# Mutating a nanobody against a Rhizophagus HCP-like protein

Target, an HCP-like protein from Rhizophagus: MDFDINEVKYWYQKSAEIDNKVALYKLGEIFELGNGVNQNEIKAFYFYKLAAEKGCANGKYKLAYYFLHGIIVDVDKKKAFNLYKEAVEEGHENAQKSLALLLEKGEDK

Starting nanobody, numbered sequentially along the chain: QVQLQESGGGLVQPGGSLRLSCAASGTLASIDLLGWYRQAPGKERELVASIRNSGLESYAESVEGRFTISRDNVKNTLYLQMNSLKPEDTAMYYCRDFKATSWGQGTQVTVSS

Modelled complex:
Amino acid sequence: MDFDINEVKYWYQKSAEIDNKVALYKLGEIFELGNGVNQNEIKAFYFYKLAAEKGCANGKYKLAYYFLHGIIVDVDKKKAFNLYKEAVEEGHENAQKSLALLLEKGEDK
Amino acid sequence: QVQLQESGGGLVQPGGSLRLSCAASGTLASIDLLGWYRQAPGKERELVASIRNSGLESYAESVEGRFTISRDNVKNTLYLQMNSLKPEDTAMYYCRDFKATSWGQGTQVTVSS
Repeated sequence: MDFDINEVKYWYQKSAEIDNKVALYKLGEIFELGNGVNQNEIKAFYFYKLAAEKGCANGKYKLAYYFLHGIIVDVDKKKAFNLYKEAVEEGHENAQKSLALLLEKGEDK
Repeated sequence: QVQLQESGGGLVQPGGSLRLSCAASGTLASIDLLGWYRQAPGKERELVASIRNSGLESYAESVEGRFTISRDNVKNTLYLQMNSLKPEDTAMYYCRDFKATSWGQGTQVTVSS
């Protein structure tokens, strides 16, 4: 049975990239909740932001919540709406509920 | 809205200390979340410390263990105690209510060897 060493290296690198954005999201949760560390909203925000920048839908969902409610950042409802929309486009169910609530209340501006 | 005025910046040597003050024109206790931001030349403004009325303090990794944020709602003043200062801490420092729409003039901190 032949191994294609280049194909194996490719999938390993892909797994590491996926793990990085999921790991960043999980770090955001850890600091947000203070699970095993001191609670730290600034670190939570930065890890969610990094996860979102790498394309993590959960990261985008959490980042949108921070902008919507002004947690550690200025309220920016337009940025929150766009982040929820991006997460919805990636199949994120809770972002879909959040986006629907913004549209119902006219808070998509 | 409550207006905030920064003071206490200056020139210090590495390893030195400064305490920044942020005087409020109104009732500081009416603001749940307050923060200190900084902006170095050519860099984006960053939040370095925040404090809630509950007493929850949060810090950027770059300053954790060296900076301490505190609020005195009786004196209507927010503070940032900065210890073990490094040249990388050189920046214009701003205090802010996270709901505010504008920035103050800030106070310059310069750490030079």

All structures and binding outcomes here are computed, and none has been checked by experiment.

## Candidate 1: S50G

The nanobody's S50, in CDR2, only grazes target I42 and I72. S50G is worth a look, because it is predicted to impair binding. No reliable pose emerges. So slight a contact hardly explains the loss, though glycine may loosen the strand.

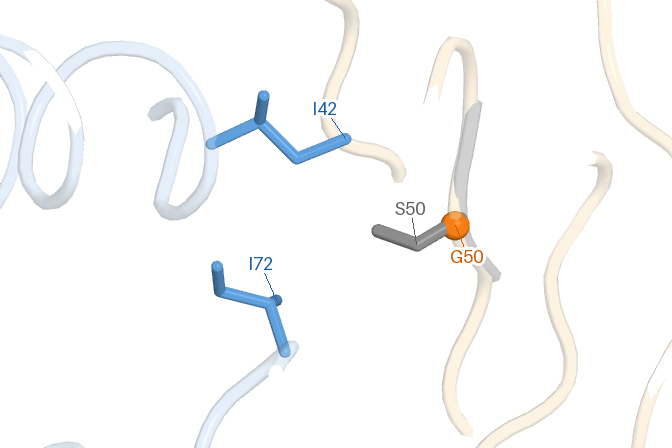
S50G near target I42 and I72, with the old side chain gray, the new one orange and target residues blue. These views use one predicted model apiece and draw its polar contacts as dashes; the text goes by what most predictions agree on, which may be fewer bonds.

## Candidate 2: L56F

L56, also in CDR2, rests against target Q39 and E41. The L56F change seems to hurt predicted binding. The model cannot place this variant with confidence, perhaps because a rigid ring fits that polar loop edge less easily than leucine.

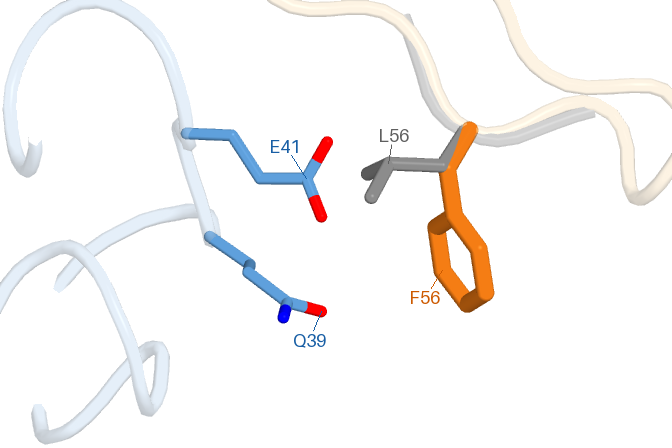
L56F overlaid on the earlier pose, beside target Q39 and E41.

## Candidate 3: R52K and F98L

R52 in CDR2 forms a salt bridge with target E41, and F98 in CDR3 leans on target G70. Scored against the target, R52K with F98L gives a predicted loss in affinity. The pose becomes uncertain. Lysine keeps the charge but may miss arginine's reach and paired hydrogen bonds, although neither mutation is isolated here.

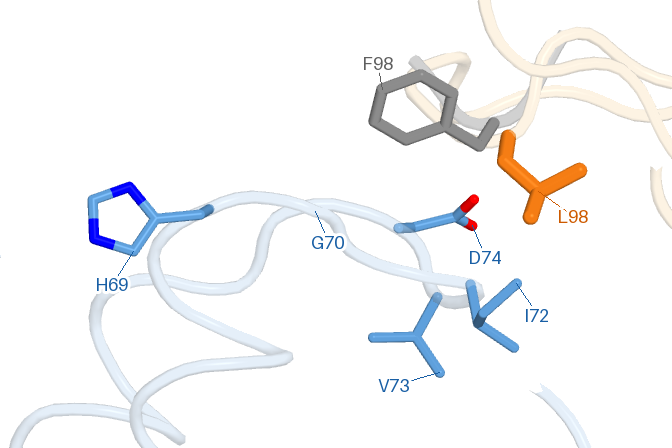
F98L overlaid on the earlier pose, near target G70, I72 and D74.

## Candidate 4: S50E and Y59I

S50 brushes target I42 and I72, while CDR2's Y59 hydrogen-bonds through its backbone to target N40. Carrying S50E and Y59I, the nanobody underperforms the best design so far in modelled binding. No dependable pose results. A charge beside two isoleucines could be costly, but Y59I may contribute too.

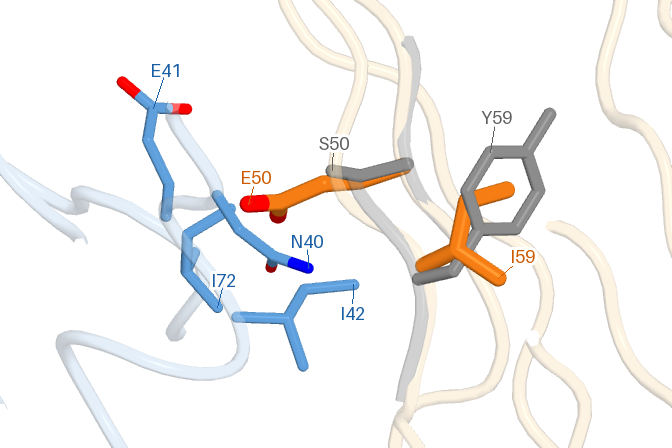
S50E and Y59I overlaid on the earlier pose, with target N40, I42 and I72.

## Candidate 5: S50Y and S58I

S50 sits by the target's isoleucine pair. CDR2's S58 touches target N40 and I42 and hydrogen-bonds to the E41 backbone. This pair is worth a look, because it weakens computed binding. Docking is unresolved, plausibly because both replacements add bulk and isoleucine lacks serine's hydroxyl.

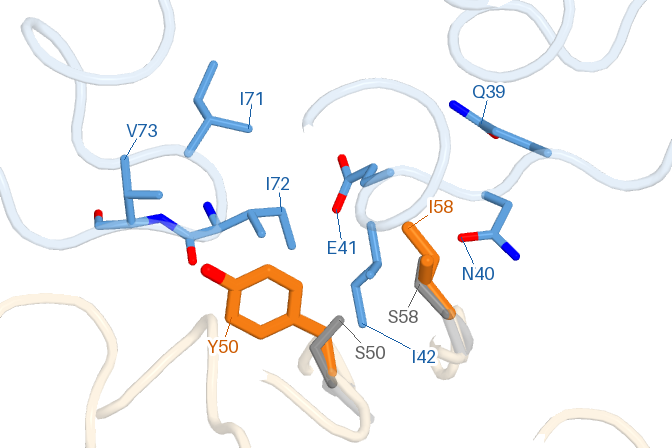
S50Y and S58I overlaid on the earlier pose, around target N40, E41, I42 and I72.

## Candidate 6: S50N and E57A

Both CDR2 residues make marginal contacts, S50 with target I42 and I72, and E57 with target Q39. The double change seems to hurt predicted binding. There is no trustworthy pose, and the original contacts don't say why.

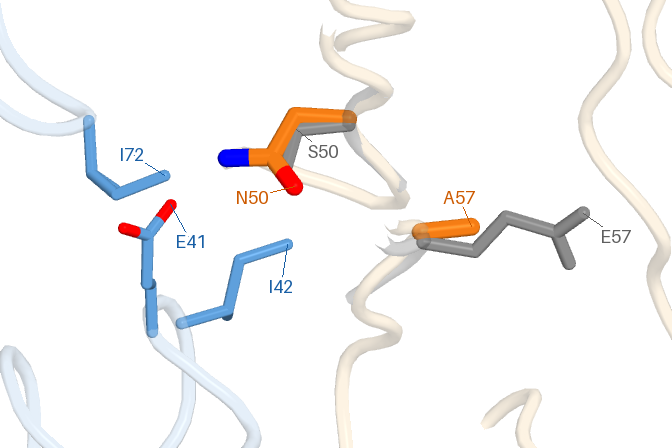
S50N and E57A overlaid on the earlier pose, near target E41, I42 and I72.

## Candidate 7: L56Q and F98L

L56 lies against target Q39 and E41, and F98 against target G70. Scored against the target, this variant shows essentially no change in predicted affinity, so it is not kept. Q56 retains only Q39, while L98 settles on target I72. A small loss and a small gain might be cancelling.

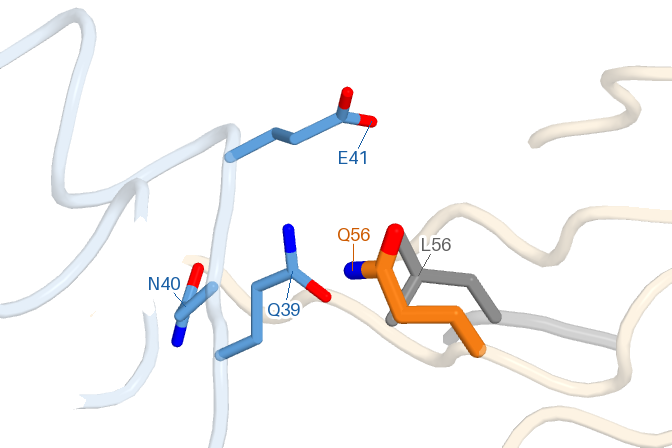
L56Q beside target Q39, N40 and E41.

## Candidate 8: L56Y and Y59H

L56 covers target Q39 and E41, and Y59's backbone bonds to target N40. With L56Y and Y59H, the nanobody falls short of the best design so far in computed binding. Its placement is unreliable. As with L56F, a ring at 56 may fit poorly, though Y59H confounds the comparison.

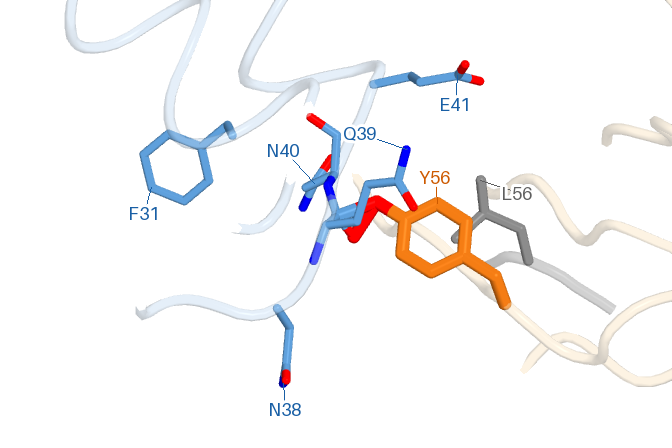
L56Y near target N38, Q39, N40 and E41.

## Candidate 9: S50V and L56N

S50 skims target I42 and I72, and L56 contacts target Q39 and E41. This combination is worth a look, because it is expected to impair binding. No convincing pose appears. Valine might crowd position 50, or asparagine might cover too little of the target loop.

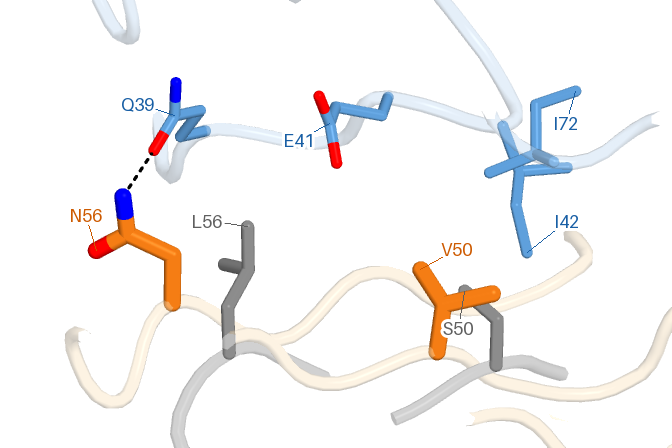
S50V and L56N with target Q39, E41, I42 and I72.

## Candidate 10: L33M and Y59D

L33 in CDR1 rests on target I72, and Y59 makes its backbone bond to target N40. The double change seems to help predicted binding, and this becomes the best design so far.

M33 stays on I72. D59 keeps the backbone bond, adds another hydrogen bond to N40 and forms a salt bridge with target K43. A short acid suits that amide and lysine, so Y59D is the likelier contributor, though it is not tested alone.

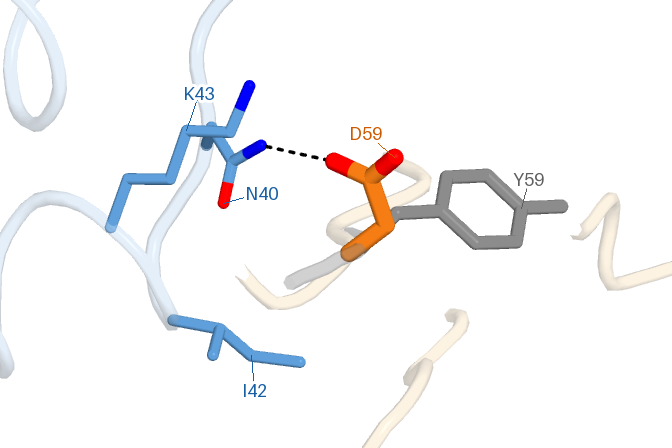
Y59D beside target N40, I42 and K43.

## Candidate 11: M33R and F98L

In the updated design, M33 and F98 both contact target I72. Scored against the target, M33R with F98L leaves predicted affinity about unchanged, and neither is carried forward. R33 trades I72 for a hydrogen bond to the target's G70 backbone, while L98 remains on I72. The new bond may merely offset lost packing.

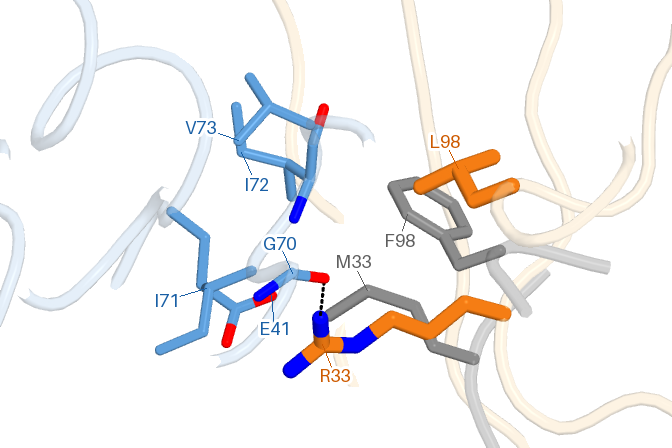
M33R and F98L near target G70, I71 and I72.

## Candidate 12: D32E and M33H

In CDR1, D32 has no consistent target contact, and M33 lies on target I72. Carrying D32E and M33H, the nanobody outperforms the best design so far in modelled binding, and both mutations are kept. E32 still has no steady partner, and H33 stays against I72. These unchanged contacts don't explain the gain.

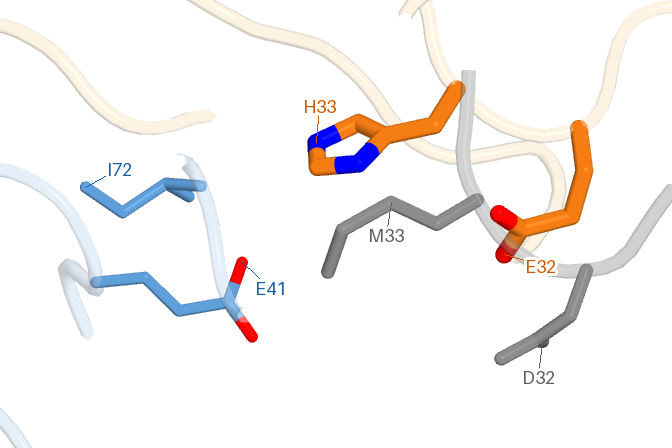
D32E and M33H with target E41 and I72.

## Candidate 13: R52Y and S58L

R52 lies along target E41 and forms a salt bridge with it. S58 bonds to that residue's backbone and touches target N40 and I42. This pair is worth a look, because it severely impairs predicted binding. No credible pose remains, probably because both polar anchors to E41 go at once.

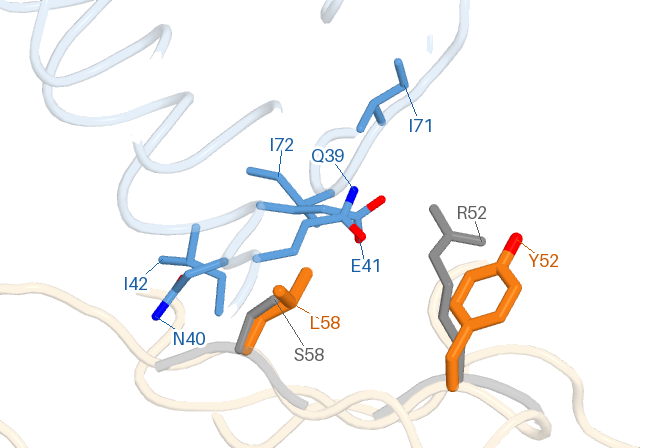
R52Y and S58L overlaid on the earlier pose, around target N40, E41 and I42.

## Candidate 14: L56Q and F98N

L56 meets target Q39 and E41, and F98 meets target I72. The double change seems to hurt computed binding badly. The pose is no longer dependable. L56Q was tolerated alongside F98L on an earlier background, so suspicion falls on polar asparagine facing the nonpolar I72.

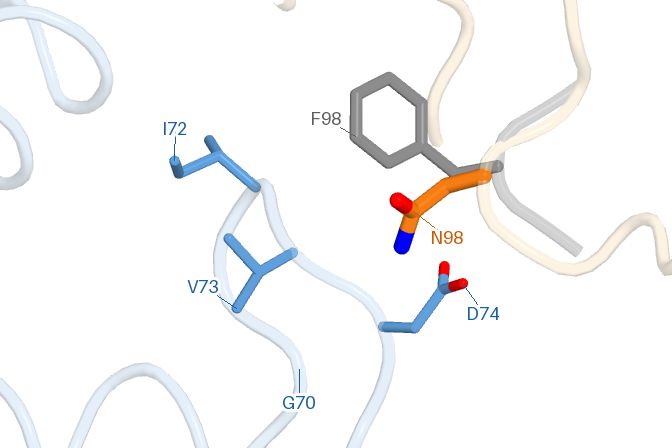
F98N near target G70, I72, V73 and D74.

## Candidate 15: F98L

F98's ring sits against target I72. Scored against the target, F98L alone gives a predicted gain in affinity and is kept. L98 holds the same contact, so a smaller aliphatic side chain probably fits the isoleucine better. Its earlier partner mutations may have masked this benefit, or it may depend on the newer background.

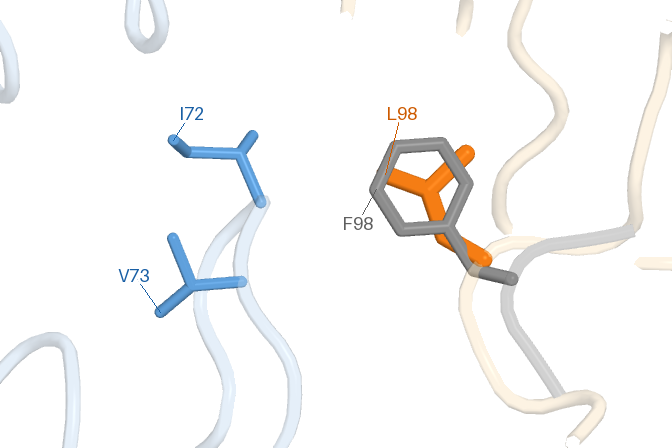
F98L beside target I72 and V73.

## Candidate 16: R52N and S58D

R52 pairs with target E41's carboxylate, while S58 bonds to its backbone and touches target N40 and I42. With R52N and S58D, the nanobody falls far below the best design so far in predicted binding. It cannot be placed reliably. Removing a positive charge and adding a negative one near E41 likely turns attraction into repulsion.

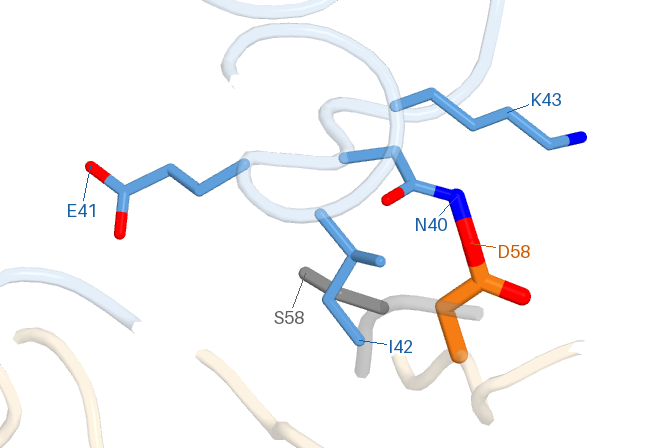
S58D among target N40, E41, I42 and K43.

## The resulting design and what the target wants

The overall best is candidate 15, which carries D32E, L33H, Y59D and F98L: QVQLQESGGGLVQPGGSLRLSCAASGTLASIEHLGWYRQAPGKERELVASIRNSGLESDAESVEGRFTISRDNVKNTLYLQMNSLKPEDTAMYYCRDLKATSWGQGTQVTVSS

Its predicted binding is far better than the starting nanobody's, although the modelled interface is only moderately confident.

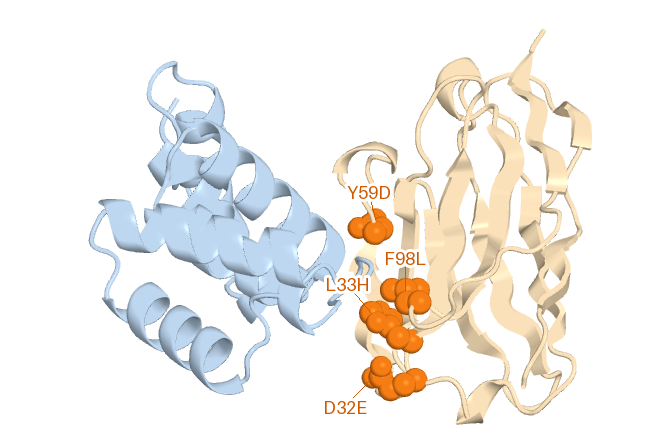
The whole final complex, with the target pale blue, the nanobody pale orange and side chains that differ from the start as orange spheres.

The predictions favor matching charges along the target's Q39 to K43 stretch. That means arginine at nanobody position 52 for E41, a small hydroxyl at 58 near E41's backbone, and aspartate at 59 for N40 and K43. In the final model, framework E61 also pairs with target K43, hydrogen-bonds to Y12 and lies against Y46 and F47.

Around target I42 and I72, the models favor moderate nonpolar side chains, namely the nanobody's L47 and L98. Nearby, its R96 forms a salt bridge with target D74, and its K99 bonds to the target's G70 backbone. Position 33 is more permissive, with histidine in the best design.

The predictions also favor keeping S50 and L56, and avoiding rings at 56 or asparagine at 98. Every candidate that replaced S50, R52 or S58 is predicted to bind worse, especially those changing 52 and 58 together. Most of these were paired mutations, so the blame on any single residue remains an inference.